# Side-chain substitutions in a minibinder against a nitrite reductase small subunit

The target was the small subunit of a bacterial NAD(P)H nitrite reductase, or possibly one domain of it: MIIKREKEFQLICKVTDLKENEGKRFIIDDVEFAVFKVNGEIFALNNICPHQKSAIIYNGFIEDGKVVCPAHGWEFNLCDGKQGFGKSGLDSYSVKVENGNVYVKVFSKELDW

The starting design was a helical minibinder of 77 residues: SPLAEFYKVMLEFMGQYGSKLMKRLRRNFIKNAERYKNDPKEMLEFFARYIRILEVMVGKEEVEPLREYVDYLKKNQ

Predicted starting complex, target first:
Amino acid sequence: MIIKREKEFQLICKVTDLKENEGKRFIIDDVEFAVFKVNGEIFALNNICPHQKSAIIYNGFIEDGKVVCPAHGWEFNLCDGKQGFGKSGLDSYSVKVENGNVYVKVFSKELDW
Amino acid sequence: SPLAEFYKVMLEFMGQYGSKLMKRLRRNFIKNAERYKNDPKEMLEFFARYIRILEVMVGKEEVEPLREYVDYLKKNQ
């Protein structure tokens, strides 16, 4: 059984620390995620590509509202992390911007044995 | 200029690979380079970003000459 453990919003950086179309890696409470700024909007996605469980999403490139994983070209929607119909994707995390500061609220998924 | 020459070096580097993913990255590189072509400092950071992406695709040894040259250009800016 999979359960989610949601955390509170935490400050990660300033908006000006993010470059357009560039991924930046962060870790909050053992959740590793990638943050992108695209056309002024900020998105936060899990950094682990599900294909080979590699922590490389922050090195992905941006194409048409998606991040493309450079390992094998898997594509994930920036807004929700989804790949398409019926496919799993990346966990997507809530982003809040206040006074030029970026906050992210992560969650972890745990097996409830 | 050295930046215009390195832009061509980056294109030729990517062009030697035939994979669909590399061709997509090369098109993406061309498209996004326009944003920075009048800002040498940002163009160098742009090159560095794509070298990191390329490292994932082709390995650290293959991209080392590119990384060394970008580092050289940053120091002589």

The site combined a hydrophobic patch, formed by target F61 and V68 on strands and P70 in a loop, with polar surroundings. Target E63 and E75 flanked the patch, and another loop presented K19, E20, N21 and E22. The binder approached with helices 2 and 3, placing L21, L25, I53, V56 and M57 against the patch and charged side chains around it.

All structures and changes in binding described here came from a computer model's assessment of predicted interfaces, with nothing measured. Each variant was compared with the baseline, the best design up to that point.

## 1. Positions 56 and 57

Changing V to F at position 56 and M to W at position 57 produced a large predicted loss of affinity. Both original side chains, on helix 3, had rested against target P70, and the variant could not be placed reliably on the target. The aromatic pair was probably too bulky to sit against this loop.

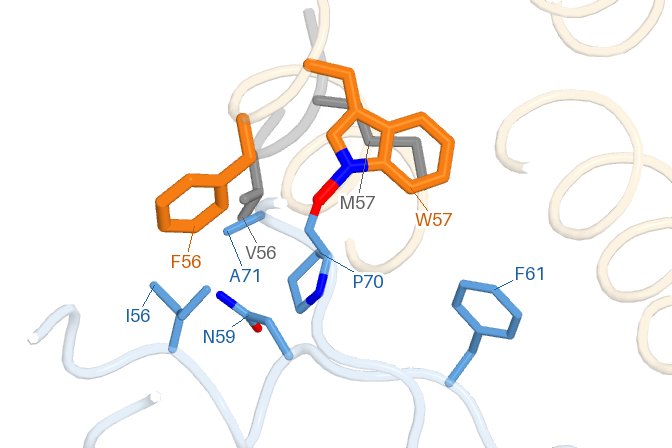
V to F at position 56 and M to W at position 57 near target F61 and P70, with old side chains gray, new ones orange and target residues blue. Each close-up shows one of several predicted models, with close polar atoms joined by dashes; the discussion ignores those that don't recur across predictions.

## 2. Positions 21 and 28

With L to M at position 21 and N to I at position 28, both on helix 2, predicted affinity decreased sharply. Binder M21 kept target F61, P70 and G73 but traded H72 for V68. Binder I28 touched target F61 and E63 but, lacking an amide, could not keep asparagine's hydrogen bond to the target I62 backbone. The salt bridge from binder R52 to target E22 also disappeared.

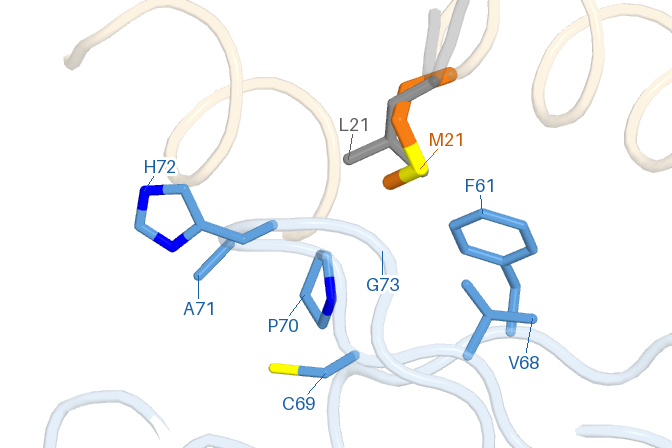
L to M at position 21, beside target F61, V68, P70, H72 and G73.

## 3. Positions 47 and 49

Substituting F to I at position 47 and R to N at position 49 gave a predicted gain, and both were carried forward. On helix 3, neither residue at position 47 made lasting contact with the target. Binder N49 still lay against target E22 but gave up arginine's contacts with target N21, including a backbone hydrogen bond. The contacts did not explain the gain.

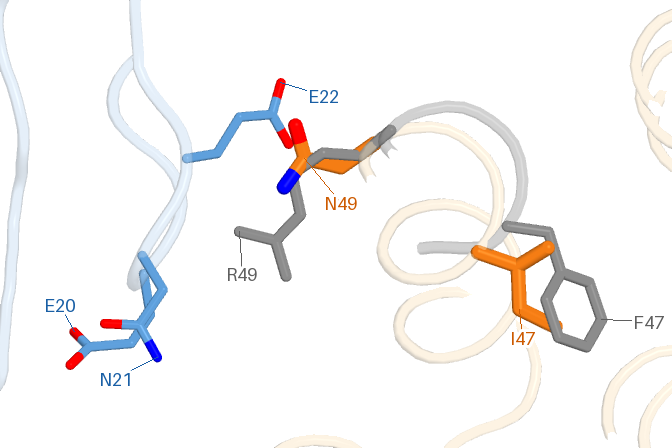
R to N at position 49 and F to I at position 47, with target E20, N21 and E22.

## 4. Positions 30 and 45

Predicted affinity increased with I to K at position 30 and E to D at position 45, and this variant became the baseline. Position 30, on helix 2, stayed clear of the target. On helix 3, binder D45 preserved glutamate's salt bridge to target K19 and also packed against that lysine. The shorter acid may have made a snugger pair, though K30 could have contributed indirectly.

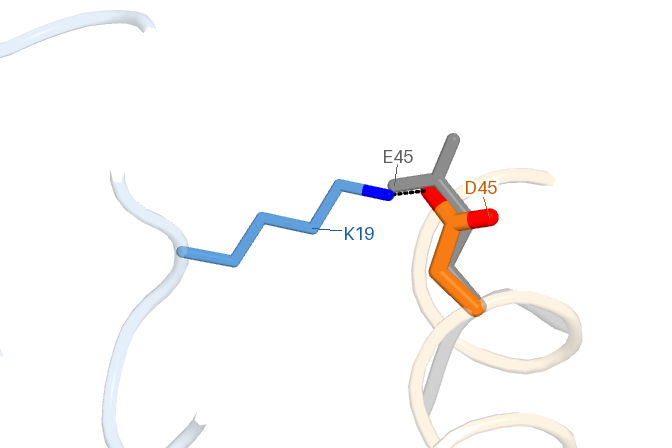
E to D at position 45, next to target K19.

## 5. Positions 45 and 49

Reverting D to E at position 45 and N to R at position 49 brought a predicted loss. Binder E45 only grazed target K19, while R49 kept the contact with target E22. Elsewhere, binder R24 stopped packing against target E75, and binder R35 lost a salt bridge to target E20. Since K30 and I47 remained, the comparison favored D45 and N49 as a pair without separating their effects.

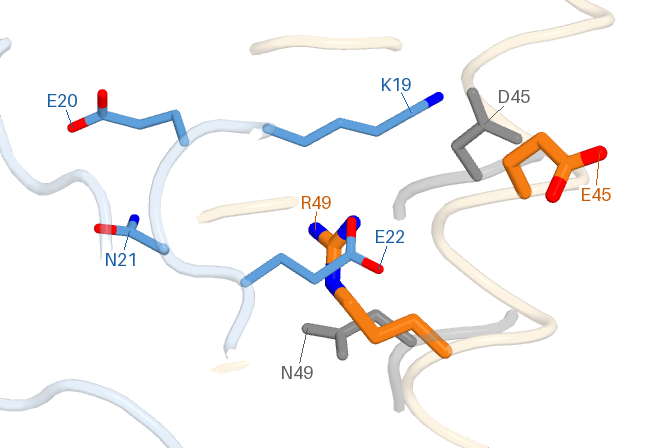
N to R at position 49 and D to E at position 45, facing target K19, E20, N21 and E22.

## 6. Positions 35 and 52

When R to Y at position 35 was combined with R to K at position 52, predicted affinity decreased. Binder R35, on helix 2, had formed a salt bridge with target E20, whereas the neutral tyrosine made no persistent contact. On helix 3, the bridge from R52 to target E22 gave way to faint contacts with target E22 and N59. Losing either ion pair could have accounted for the result.

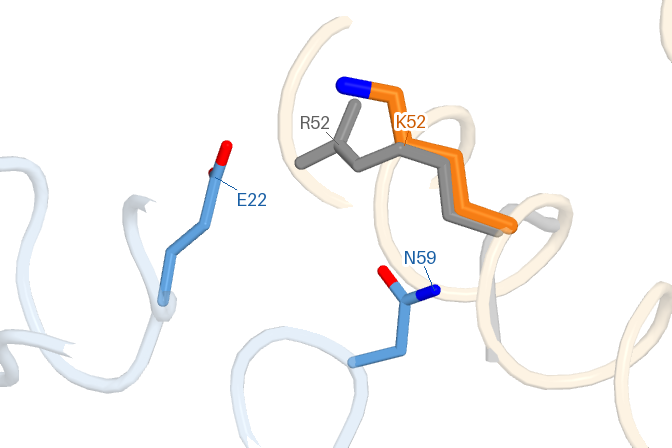
R to K at position 52, near target E22 and N59.

## 7. Positions 25 and 45

A predicted loss followed L to I at position 25 and D to N at position 45. Binder I25, on helix 2, still met target F61, but N45 merely brushed target K19 and E22. Asparagine matches aspartate in size without its charge, so the missing salt bridge to K19 was a plausible cause, although isoleucine may also have fitted less well.

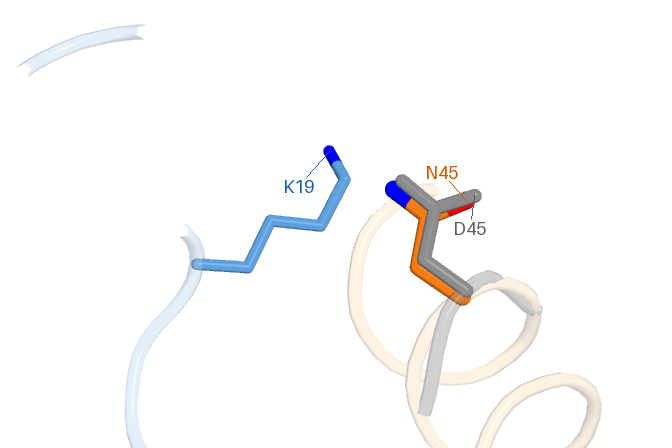
D to N at position 45, beside target K19.

## 8. Positions 28 and 49

Exchanging N to I at position 28 and N to L at position 49 lowered predicted affinity. Binder I28 again contacted target F61 and E63 without the hydrogen bond to I62, and L49 placed a hydrophobic group against the acidic target E22. Binder R27 gained a salt bridge to target E63, which apparently did not compensate for removing the amides.

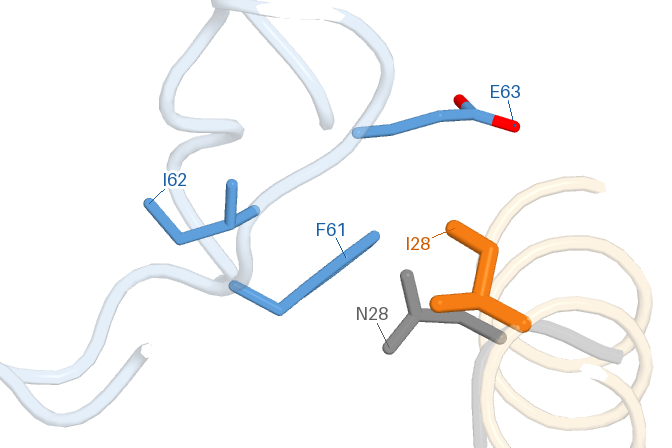
N to I at position 28, with target F61, I62 and E63.

## 9. Positions 36 and 42

Changing Y to W at position 36 and E to A at position 42 raised predicted affinity, and both entered the baseline. On helix 2, tyrosine had scarcely reached target E20, whereas the larger indole packed against it. Binder E42, on helix 3, had already lost its starting salt bridge to target K19, and alanine made no stable contact either. The added packing offered a likely explanation, but tryptophan was not tested alone.

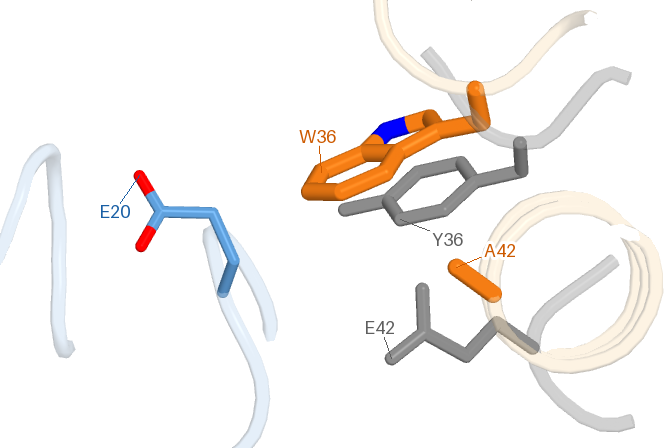
Y to W at position 36 and E to A at position 42, with target E20.

## 10. Positions 60 and 76

Predicted affinity was essentially unchanged by K to E at position 60 and N to Q at position 76, so the baseline stood. Neither helix 4 position engaged the target before or after, which probably explained why even a charge reversal was tolerated.

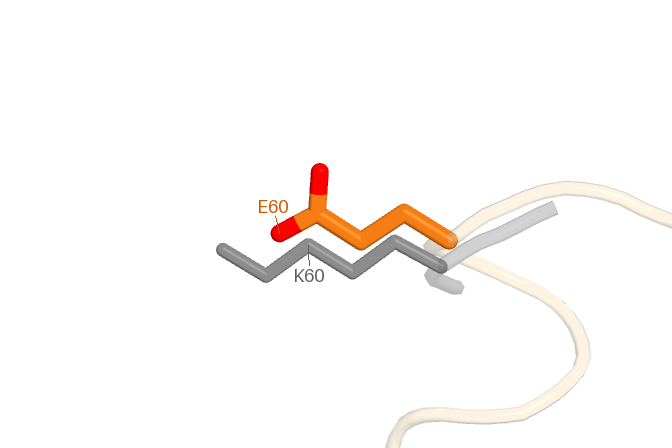
K to E at position 60, with no target residue close enough to be drawn.

## 11. Positions 24 and 49

The combination of R to N at position 24 and N to I at position 49 caused a large predicted loss. No dependable binding pose emerged. From helix 2, binder R24 had lain against target F61 and V68 while forming salt bridges with E63 and E75, and asparagine has neither the reach nor the charge to do this. Isoleucine also removed the polar side chain that had faced target E22.

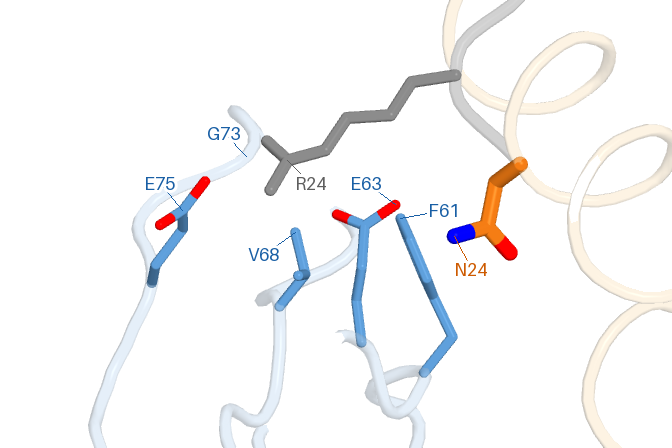
R to N at position 24, laid onto the earlier design's pose, near target F61, E63, V68 and E75.

## 12. Positions 35 and 52

Predicted affinity decreased steeply with R to K at position 35 and R to E at position 52. In this baseline, binder R35 paired with target E20 and hydrogen-bonded to N39, while binder R52 hydrogen-bonded to target N59 and the G23 backbone. Binder K35 only skimmed target E20, N21 and N39, and E52 hardly reached N59. Lysine's charge seemed a poor substitute for the broad guanidinium group, and glutamate could not donate arginine's hydrogen bonds.

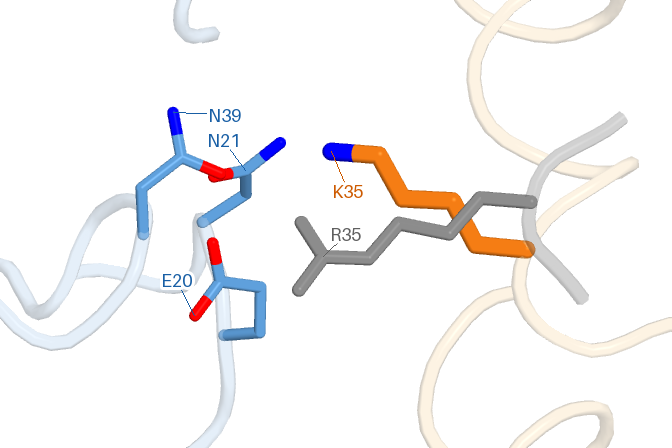
R to K at position 35, among target E20, N21 and N39.

## 13. Positions 49 and 57

A large predicted loss came with N to R at position 49 and M to I at position 57. Both kept their partners, target E22 and P70 respectively. However, binder R24 no longer packed against target F61, nor binder R35 and W36 against target E20. The substitutions may have shifted how the helices sat, loosening contacts elsewhere.

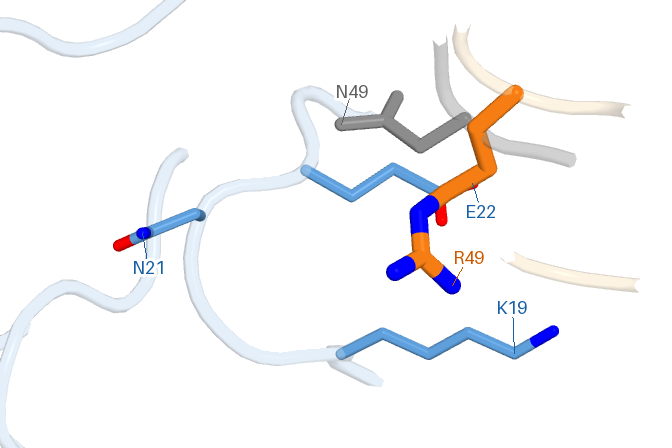
N to R at position 49, near target K19, N21 and E22.

## 14. Positions 25 and 31

Introducing L to F at position 25 and K to E at position 31 reduced predicted affinity greatly. The model could not settle on a bound arrangement. Binder L25 had packed against target F61, where a ring may have been too large. Binder K31, also on helix 2, had lightly touched target D64, so glutamate may have added repulsion.

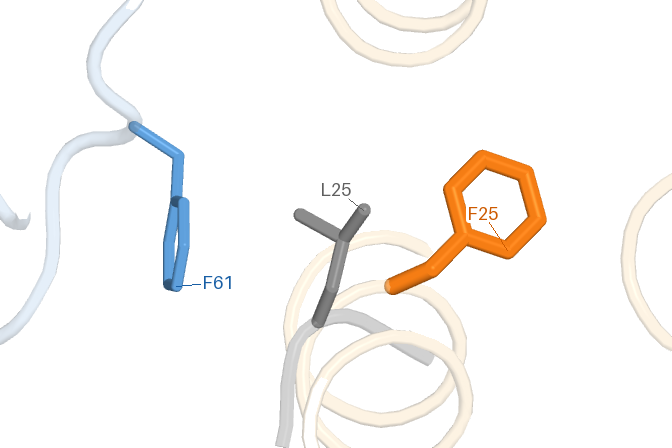
L to F at position 25, laid onto the earlier design's pose, beside target F61.

## 15. Positions 8 and 15

With K to R at position 8 and G to A at position 15, predicted affinity stayed about level, and neither was kept. Both positions lay on helix 1 and made no sustained contact with the target in either design.

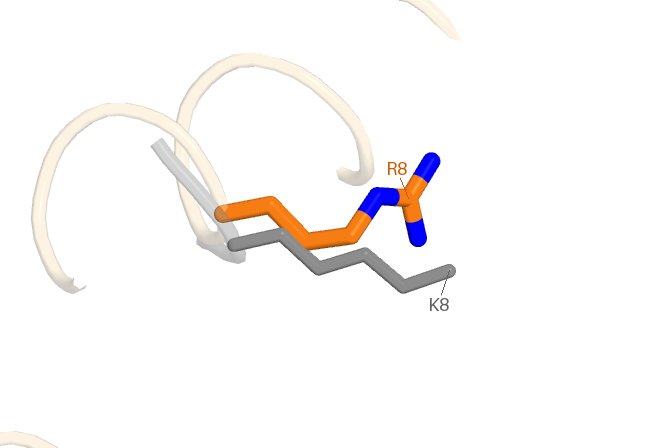
K to R at position 8, with no target residue near enough to be shown.

## 16. Positions 21 and 53

Substituting L to I at position 21 and I to M at position 53 led to a large predicted loss. Binder I21 retained target F61 and G73 but lost P70 and H72. Binder M53, on helix 3, still contacted F61, and binder V56 picked up target A71. Both replacements tried at position 21 lost H72, suggesting that leucine's shape mattered beyond its hydrophobicity, though neither was tested alone.

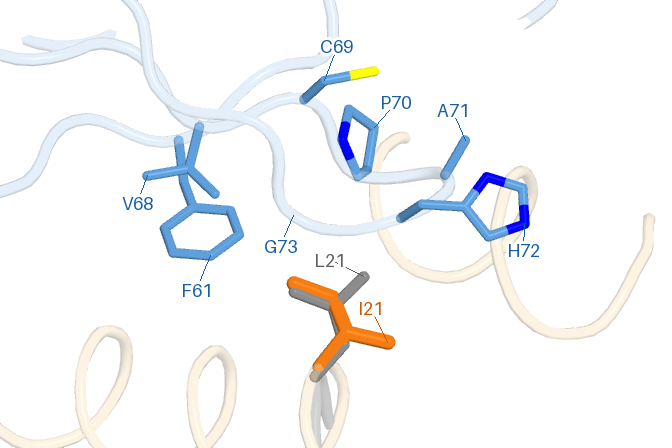
L to I at position 21, with target F61, P70, H72 and G73.

## 17. Positions 24 and 35

Predicted affinity fell markedly after R to E at position 24 and R to K at position 35. The placement of the binder became uncertain. Glutamate put a negative charge where binder R24 had bridged target E63 and E75, making repulsion likely. The substitution at position 35 also removed the arginine that had held target E20 and N39.

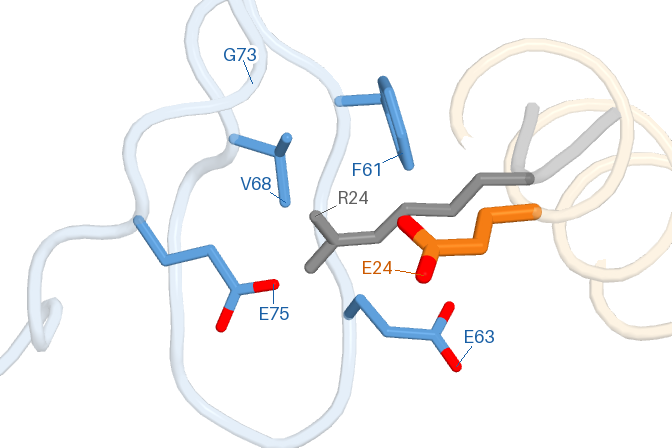
R to E at position 24, laid onto the earlier design's pose, facing target F61, E63, V68 and E75.

## 18. Positions 52 and 56

Pairing R to M at position 52 with V to I at position 56 resulted in a large predicted loss. Binder M52 could not form arginine's hydrogen bonds to target G23 and N59, and made only marginal contact with E22 and N59. The new isoleucine kept valine's contacts with target N59 and P70 and also reached the target's own I56. That extra packing apparently did not offset the missing polar bonds.

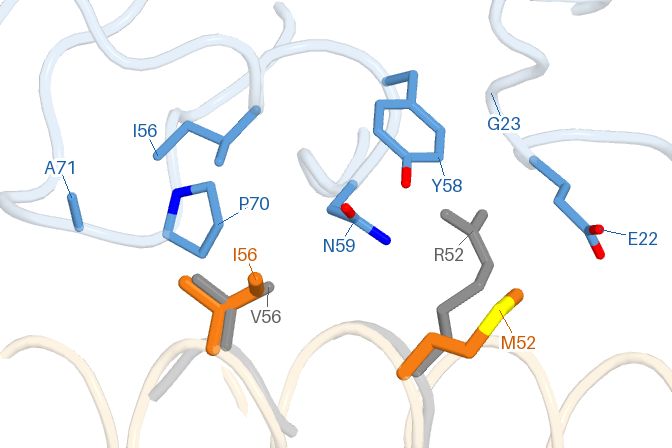
V to I at position 56 and R to M at position 52, with target E22, G23, I56, N59 and P70.

## 19. Positions 45 and 52

Changing D to H at position 45 and R to K at position 52 decreased predicted affinity. Binder H45 still lay against target K19 but formed no salt bridge. Binder K52 gained a bridge to target E22 while losing the hydrogen bonds to G23 and N59, again suggesting that positive charge alone did not replace arginine.

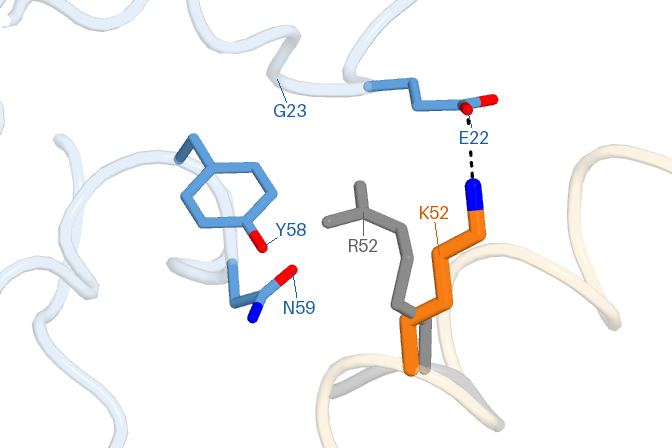
R to K at position 52, near target E22, G23 and N59.

## What the predictions favor at this site

The best design was variant 9: SPLAEFYKVMLEFMGQYGSKLMKRLRRNFKKNAERWKNDPKAMLDFIANYIRILEVMVGKEEVEPLREYVDYLKKNQ

It carried K30, W36, A42, D45, I47 and N49, had a confidently modelled interface, and showed a large predicted gain in affinity over the starting design.

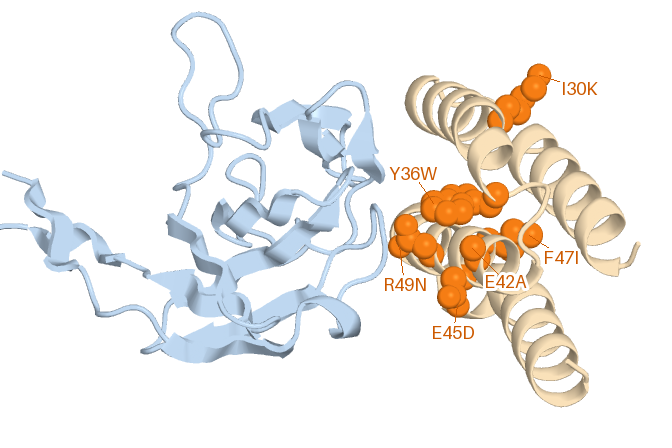
The whole final complex, with the target pale blue, the binder pale orange and side chains that differ from the start as orange spheres.

Because substitutions came in pairs, preferences at individual positions remained inferences. Over target F61 and P70, the predictions favored the original aliphatic set of binder L21, L25, I53, V56 and M57. Beside it, they favored arginine at position 24 to bridge target E63 and E75, and asparagine at position 28 to bond to the I62 backbone.

Along the polar edge, they favored binder R35 and W36 against target E20, a short acid at position 45 for target K19, a small amide at position 49 beside target E22, and R52 for target G23 and N59. Binder K74 remained close to the like-charged target K19, a possible liability that went untested.

The predictions argued against aromatic bulk or altered branching over the hydrophobic patch, acids facing the target's acids, hydrophobic replacements for the interface asparagines, and lysine in place of R35 or R52.